How can a small protein grip the exposed strands of another? Their backbone offers hydrogen bonds that water supplies just as readily, so a binder must also suit the surrounding mixture of oily and charged side chains. That was the problem posed to a 94-residue minibinder by a MATH domain-containing protein from Pooideae.

The target sequence: MPSPRWASVPSGFHLLEIVGYSRAKDMPTGAALESRPFMVGGYRWCIQIYPNGRFPEDADCIAVSFALIQDVEHPVKVHAGFSFIDEVEKQDPRHVRTIQITHVPGNCCMGFPRHITREAFEKSEHLKNDCFTIRCDLIIVQEGLQGVNARANAD

The starting binder: EYEEISFGISASSKNFKLDFSISYEIPKISKEAKKKIKKKQEEVKKKFKEFVKKYGDKKSDKEIYKVLAELLHPLFKLIAKLSGGDAPFFNIMN

Folding the sequences together gives this model.
């Protein structure tokens, strides 16, 4: 069993359900659907979905991103991954999951502009009854000393 | 076969401070591709540090982060081109 100070890392996930893909696909490139705020590791996050791409060269794709929506005094290191809820439920070997480590200043987002092409998405089991759900997993990577004496390290 | 690619930068002025890093997995690339990527990474670091030195006390944090995002996008596109892998993007909220 690992030491609580060194092996305990906060983690969480959020599900963003999109109802009305047929309308969402008419949004301009660069326009996003945004989740409500959610908490992981004591930080406030949200996620975005771009049904017609974030950038013009990626307009044939659905893009995804996450954001740390607060100011922070110290950098936050995170592993993030995006998947469709049916991939998680089925444990499909072709499961699309992207994990990256990031050191994000507050009020900035990061993501993947080519998460899936719309052509592949529309032929997939992810789109059901004009609805789909994106899962975002976040793991906050930090030293286990946070609860021991933050004043000695912060001040 | 995959390998980890990483990029980090620290920049500061009197009124601005940033310590940024990112890493992710890409398909394994040649030594020549790694050299091109490293050169581009150093260009991004130099340009951003020079921008912060000159404008870090004159521009808002949002404006400075926008410049970082603009510098990062060509770097991530180059990595994706040379590796055939995914490229993250970085964007300013609000």
């Amino acid at each position: 069993m690992p030491s609580p100070r060194w092996a305990s890392v906060p983690s969480g996930f959020h599900l963003l359900e999109i109802v009305g893909y047929s309308r969402a696909k008419d949004m301009p490139t660069g326009a996003a659907l945004e989740s409500r705020p959610f908490m992981v590791g004591g930080y406030r996050w949200c996620i975005q979905i771009y049904p017609n791409g974030r950038f013009p060269e990626d307009a044939d794709c659905i893009a995804v991103s996450f954001a740390l929506i607060q100011d922070v005094e110290h950098p936050v290191k995170v592993h993030a991954g995006f998947s469709f809820i049916d991939e998680v439920e089925k444990q499909d070997p072709r499961h699309v999951r992207t994990i990256q480590i990031t050191h994000v200043p507050g009020n900035c987002c990061m993501g993947f502009p080519r998460h899936i092409t719309r052509e592949a998405f529309e032929k997939s089991e992810h789109l059901k009854n004009d609805c789909f759900t994106i899962r975002c997993d976040l793991i906050i990577v930090q030293e286990g000393l946070q609860g021991v004496n933050a004043r000695a390290n912060a001040d | 076969e995959y390998e980890e690619i990483s990029f980090g930068i620290s920049a500061s002025s009197k009124n601005f401070k940033l310590d940024f890093s990112i890493s992710y997995e890409i398909p394994k690339i040649s030594k020549e591709a790694k050299k091109k990527i490293k050169k581009k990474q150093e260009e991004v670091k130099k340009k951003f540090k020079e921008f912060v030195k000159k404008y870090g006390d004159k521009k808002s944090d949002k404006e400075i982060y926008k410049v970082l995002a603009e510098l990062l996008h060509p770097l991530f596109k180059l990595i994706a081109k040379l590796s055939g892998g995914d490229a993250p993007f970085f964007n300013i909220m609000n």

All structures here were modelled, and every effect on binding is a prediction, not a measurement.

Initially, the binder's second strand made backbone hydrogen bonds to target Ile101 and His103, its third strand paired with target Cys109 and Gly111, and its second helix reached the target loop carrying Phe55, Glu57 and Asp58. Each design was made from the best so far, called the reference, beginning with this one.

## Design 1: Met93Asp

The Met93Asp variant was predicted to bind about as strongly as the reference. In the binder's tail, methionine had rested against target Ala67, Ile69 and Asn107 through Cys109, whereas aspartate found no lasting partner. The contacts did not explain why this loss was tolerated. Methionine stayed.

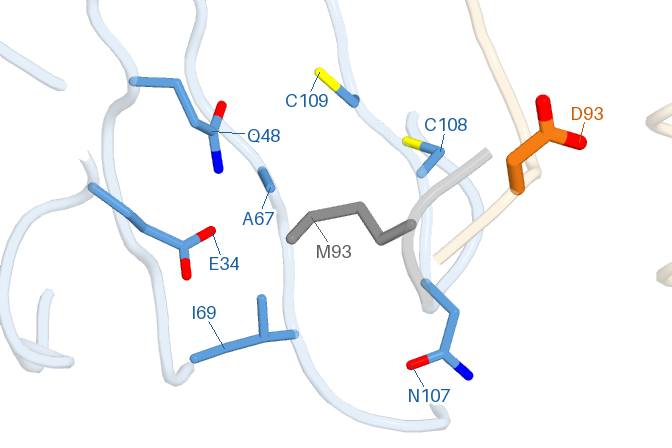
Met93Asp near target Ala67, Ile69 and Asn107, with the old side chain gray, the new one orange and target residues blue. Each close-up shows one of several predicted models, with close polar atoms joined by dashes; only those that persist from model to model count as bonds in the text.

## Design 2: Phe20Ile/Phe90Val

After Phe20Ile/Phe90Val, predicted binding deteriorated. On the binder's second strand, position 20 traded target Met110 for Ile101 and His103. On its third, Val90 kept target Met110 but lost Cys108. Smaller side chains probably covered this nonpolar patch less fully, though either substitution could have been responsible. Neither was kept.

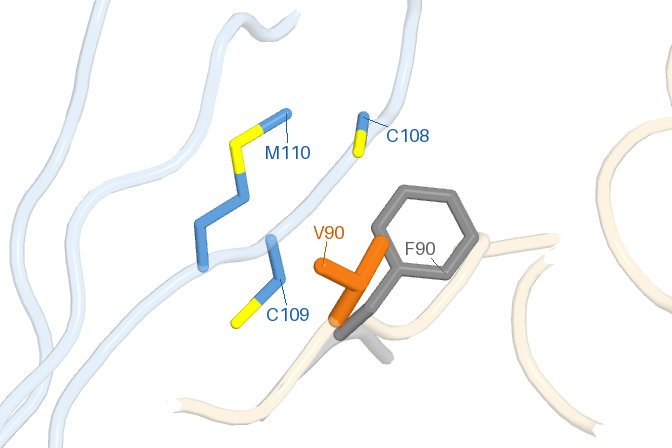
Phe90Val beside target Cys108, Cys109 and Met110.

## Design 3: Ser23Asn/Phe89Leu

In the Ser23Asn/Phe89Leu variant, modelled recognition of the target was poorer. Binder Phe89, on the third strand, had nestled among target Tyr50, Arg54, Phe55, Ser65 and Gly111 through Pro113; leucine retained the backbone bond but packed only against Phe55 and Pro113. Meanwhile, binder position 23 moved its backbone bond from target Ile101 to Gln100. Lost packing was a plausible cause, and the pair was dropped.

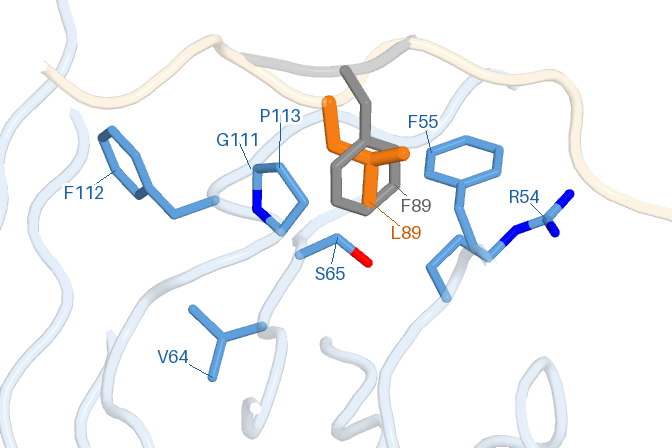
Phe89Leu among target Arg54, Phe55, Ser65 and Pro113.

## Design 4: Pro88Glu/Asn91His

The Pro88Glu/Asn91His variant was expected to bind less strongly than the reference. The binder's loop proline had touched target Gln100, while glutamate merely grazed Gly111 through Pro113. On the third strand, binder His91 kept the backbone bond to target Cys109 but lost asparagine's hydrogen bond to Arg54. The whole binder also shifted. A looser loop or the missing bond may have mattered, and the reference stood.

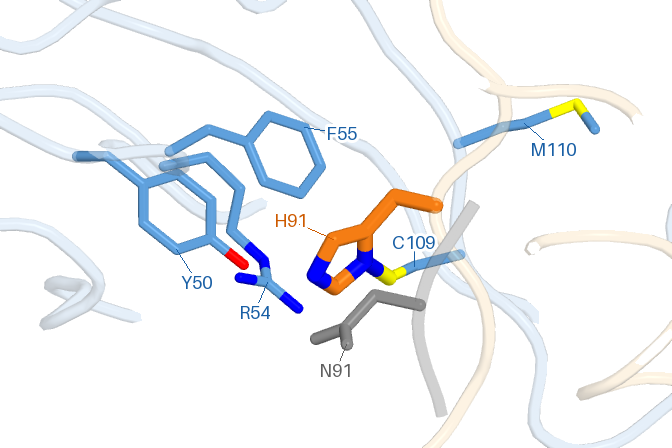
Asn91His near target Arg54, Phe55 and Cys109.

## Design 5: Asn91Gln/Met93Leu

Computed binding improved after Asn91Gln/Met93Leu. Binder Gln91 preserved the hydrogen bonds to target Arg54 and Cys109, while binder Leu93 stayed against target Asn107 through Cys109 without reaching Ala67 or Ile69. The longer amide might have met the arginine more comfortably, but the contacts gave no clear explanation, and neither substitution was tested alone. This became the reference.

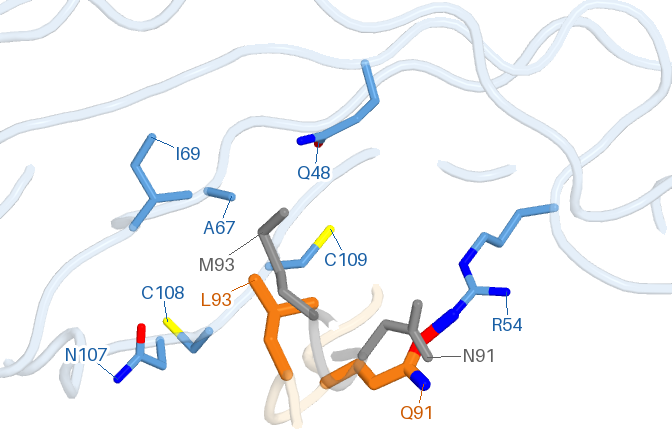
Asn91Gln/Met93Leu with target Arg54, Ala67, Ile69 and Asn107 through Cys109.

## Design 6: Lys77Gln/Phe89Lys

With Lys77Gln/Phe89Lys, predicted recognition was far poorer. Lys77, on the binder's second helix, had formed salt bridges with target Glu57 and Asp58, which neutral glutamine could not replace. Binder Lys89 kept its backbone bond but packed only against target Phe55. The design probably suffered from removing a well-paired charge while placing another near target Arg54, and it was discarded.

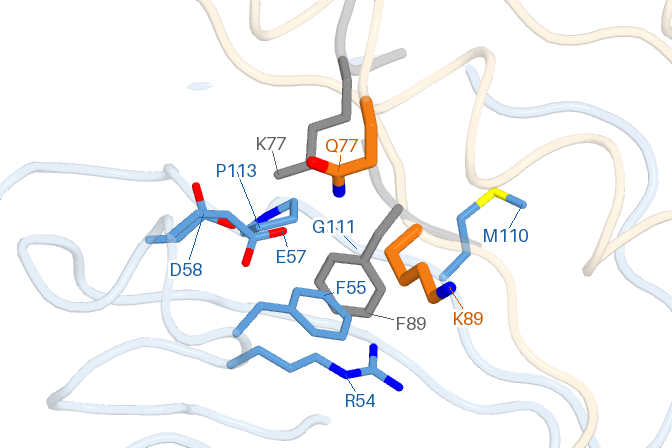
Lys77Gln/Phe89Lys with target Arg54, Phe55, Glu57 and Asp58.

## Design 7: Phe89Leu/Leu93Glu

The Phe89Leu/Leu93Glu variant was modelled as binding more weakly than the reference. Binder Leu89 lost target Ser65 and Phe112, although it picked up Met110. Binder Glu93 gained a salt bridge to target Arg54 and gave up Cys108. The new charge pair apparently could not compensate for the altered packing, so the reference was retained.

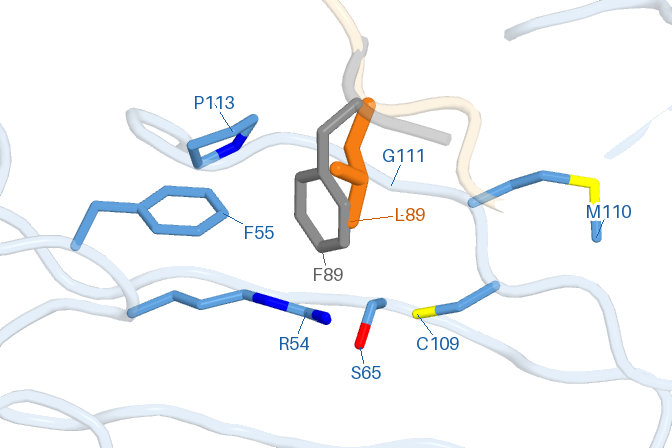
Phe89Leu with target Phe55, Ser65, Met110 and Pro113.

## Design 8: Lys77Arg/Leu93Trp

After Lys77Arg/Leu93Trp, predicted binding remained comparable. Binder Arg77, still positive, maintained the salt bridges to target Glu57 and Asp58. The bulky Trp93 in the binder's tail reached target Gln48, Ala67 and Ile69 but left Cys108. That wider reach brought no evident benefit in this pairing, which was not carried forward.

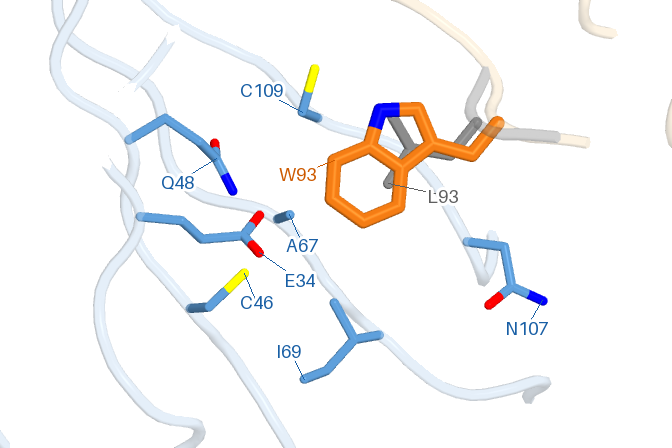
Leu93Trp near target Gln48, Ala67, Ile69 and Asn107.

## Design 9: Ile22Gln/Phe90His

In the Ile22Gln/Phe90His variant, computed recognition was much poorer. Binder Ile22 had extended from the second strand onto target Ile99 and Ile101; glutamine instead hydrogen-bonded to Thr102. Binder His90 held on to target Met110 but lost Pro105 and Cys108. Making both positions more polar probably sacrificed hydrophobic burial that new hydrogen bonds could not repay. Both were rejected.

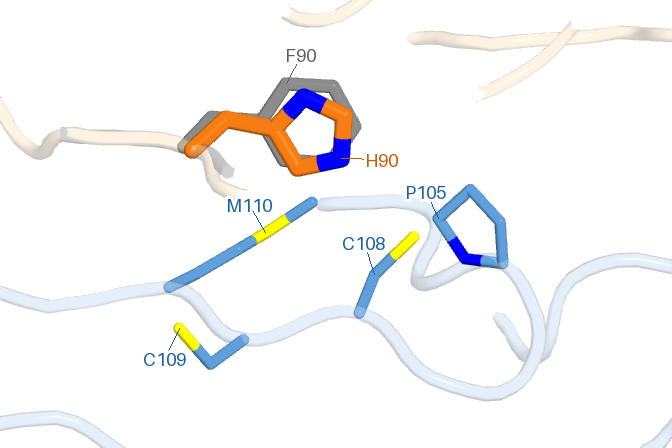
Phe90His beside target Pro105, Cys108 and Met110.

## Design 10: Lys77Leu/Phe90Leu

The Lys77Leu/Phe90Leu variant was predicted to bind less tightly than the reference. Binder Leu77 had no charge to offer target Glu57 and Asp58 and made no persistent contact. Binder Leu90 still touched target Cys108 and Met110 but no longer Pro105. Either loss could have accounted for the result, and neither substitution survived.

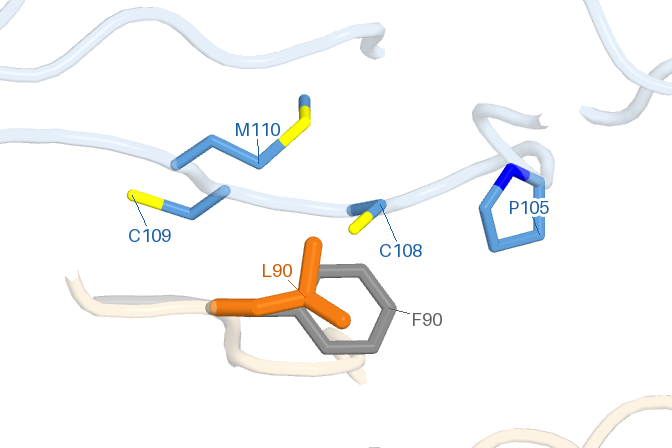
Phe90Leu beside target Pro105, Cys108 and Met110.

## Design 11: Leu18Pro/Ile22Met

Modelled binding was little changed by Leu18Pro/Ile22Met. On the binder's second strand, Pro18 lost leucine's contact with target His103, and methionine only brushed target Ile99 and Ile101. Binder Asp19 and Phe20 gained contacts with target His103 and Met110, respectively, so neighbours may have compensated. The reference stayed as it was.

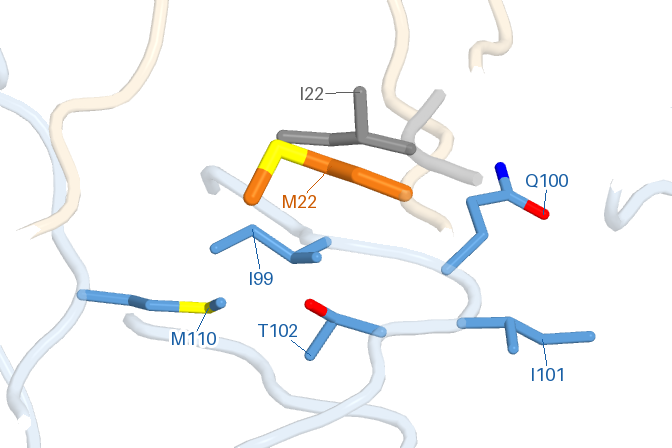
Ile22Met near target Ile99, Ile101, Thr102 and Met110.

## Design 12: Phe90Tyr

In the Phe90Tyr variant, predicted recognition was intact, about level with the reference. Tyrosine preserved the ring's packing against target Pro105, Cys108 and Met110, added Ile101, and hydrogen-bonded to the His103 backbone. The cost of taking its hydroxyl out of water may have offset those gains. It was not adopted.

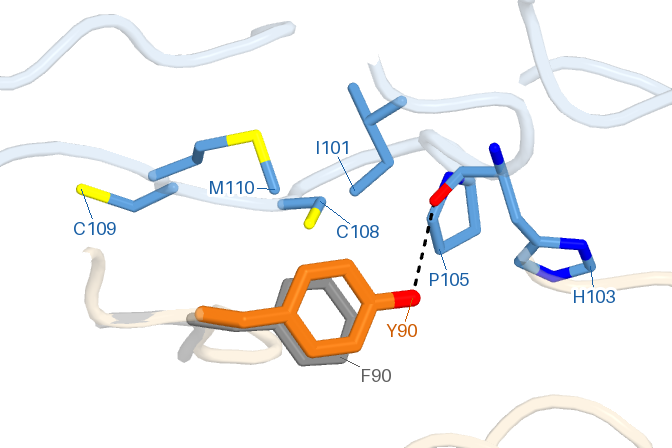
Phe90Tyr among target Ile101, His103, Pro105 and Met110.

## Design 13: Leu93Val

The Leu93Val variant was computed to bind less strongly than the reference. Valine kept the same backbone bond to target Asn107 and the same packing partners, Asn107 through Cys109. It is shorter and branches closer to the backbone, but the contacts did not explain the decline. Leucine remained.

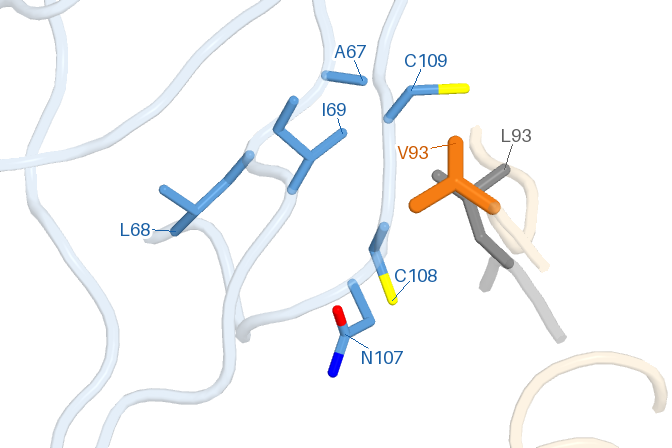
Leu93Val beside target Asn107, Cys108 and Cys109.

## Design 14: Phe89Ile

Following Phe89Ile, expected binding held steady. Isoleucine kept the backbone bond to target Gly111 and lay against Arg54, Phe55 and Pro113, gaining Met110 while losing Ser65, Cys109 and Phe112. An aromatic ring therefore seemed dispensable here, a reason for caution in blaming leucine alone for designs 3 and 7. With no gain, the reference kept phenylalanine.

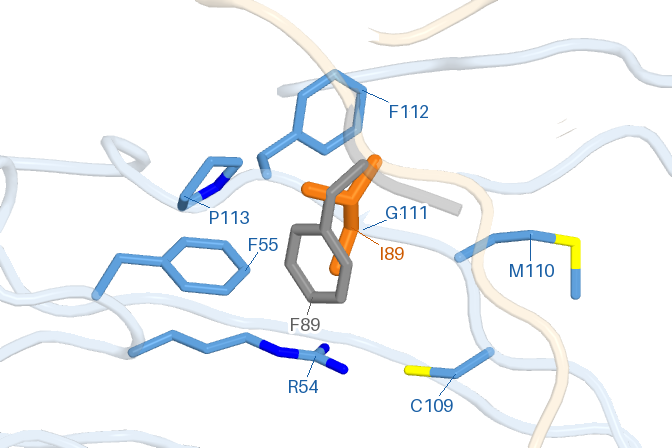
Phe89Ile among target Arg54, Phe55, Met110 and Pro113.

## Design 15: Phe90Trp

With Phe90Trp, modelled recognition of the target was better. Tryptophan retained target Pro105, Cys108 and Met110, reached Ile101, and hydrogen-bonded to the His103 backbone; binder Ile92 also settled against target Cys108. Tyrosine had found the same partners without benefit, so the advantage probably lay in the indole's broader surface or a better-placed hydrogen bond donor. This design became the reference.

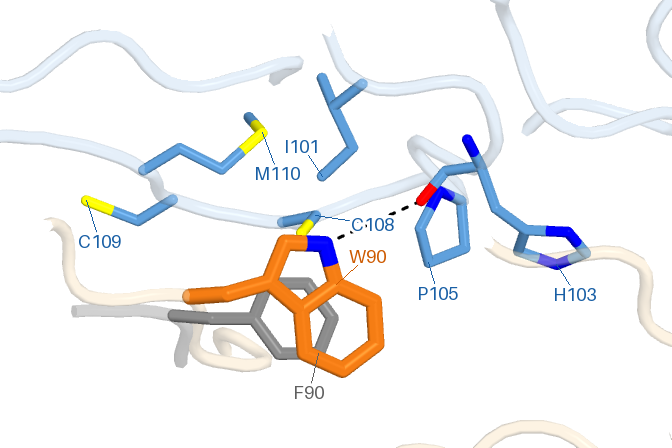
Phe90Trp among target Ile101, His103, Pro105 and Met110.

## Design 16: Glu25Asp/Ala87Met

The Glu25Asp/Ala87Met variant was predicted to bind about as well as the reference. On the binder's second strand, Asp25 skimmed target Thr98, where glutamate had made no stable contact. In the binder's loop, Met87 leaned on target Pro113, which alanine had scarcely reached. Elsewhere, the second helix lost contacts with target Phe55 and Glu57, perhaps cancelling any gain. The pair was set aside.

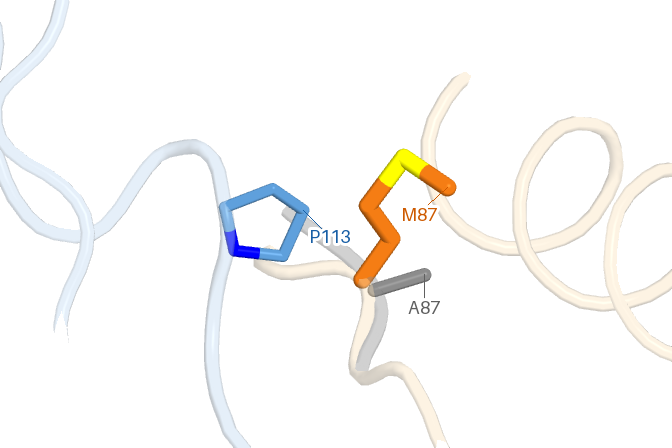
Ala87Met beside target Pro113.

## Design 17: Ser23Thr/Lys77Arg

After Ser23Thr/Lys77Arg, predicted binding improved. Binder Thr23 kept the backbone bond to target Gln100, and binder Arg77 kept the salt bridges to target Glu57 and Asp58, so the contacts offered no explanation. Threonine's preference for strands or arginine's broader charged group might have helped, but neither was tested alone. Both were carried forward.

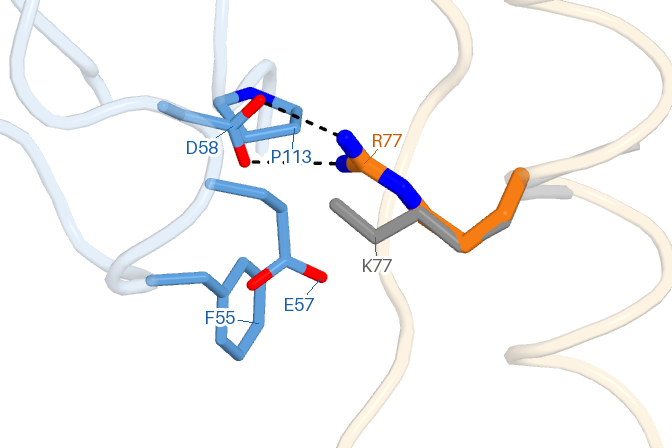
Lys77Arg near target Phe55, Glu57 and Asp58.

## What the predictions favored

The best design overall was design 17, carrying Ser23Thr/Lys77Arg/Phe90Trp/Asn91Gln/Met93Leu. It was predicted to bind far better than the starting binder, and its interface was modelled with confidence.

Its sequence: EYEEISFGISASSKNFKLDFSITYEIPKISKEAKKKIKKKQEEVKKKFKEFVKKYGDKKSDKEIYKVLAELLHPLFRLIAKLSGGDAPFWQILN

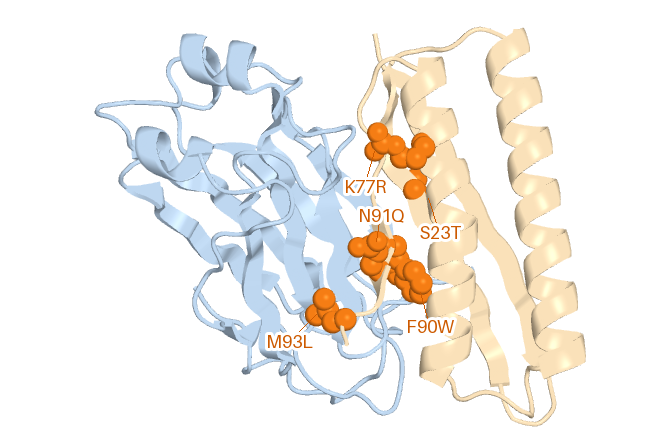
The whole final complex, with the target pale blue, the binder pale orange and side chains that differ from the start as orange spheres.

The predictions favored a binder that paired its backbone with both target segments, Gln100 to Thr102 and Asn107 to Gly111, and covered the nonpolar surface between them. The clearest preference was for tryptophan at binder position 90. Phenylalanine and tyrosine came next, while valine, leucine and histidine appeared only in poorer designs, always alongside another substitution.

Binder position 89 suited a substantial hydrophobic side chain, phenylalanine or isoleucine, against target Phe55 and Pro113. Binder position 22 suited isoleucine, with methionine apparently tolerated, beside target Ile99 and Ile101. Around this core, the favored binder had a positive charge at 77 facing target Glu57 and Asp58, an amide at 91 facing target Arg54, and threonine at 23, although these lessons came from paired substitutions. Binder position 93 followed no simple rule: leucine was retained, aspartate and tryptophan appeared in designs with unchanged predicted binding, and valine fell behind leucine.

The predictions thus argued against valine at binder position 93 and, less directly, against shrinking 90, neutralizing 77, placing lysine or leucine at 89, making 22 polar, or giving up Pro88 together with the amide at 91. They favored preserving the hydrophobic core and its flanking polar partners over simply adding contacts.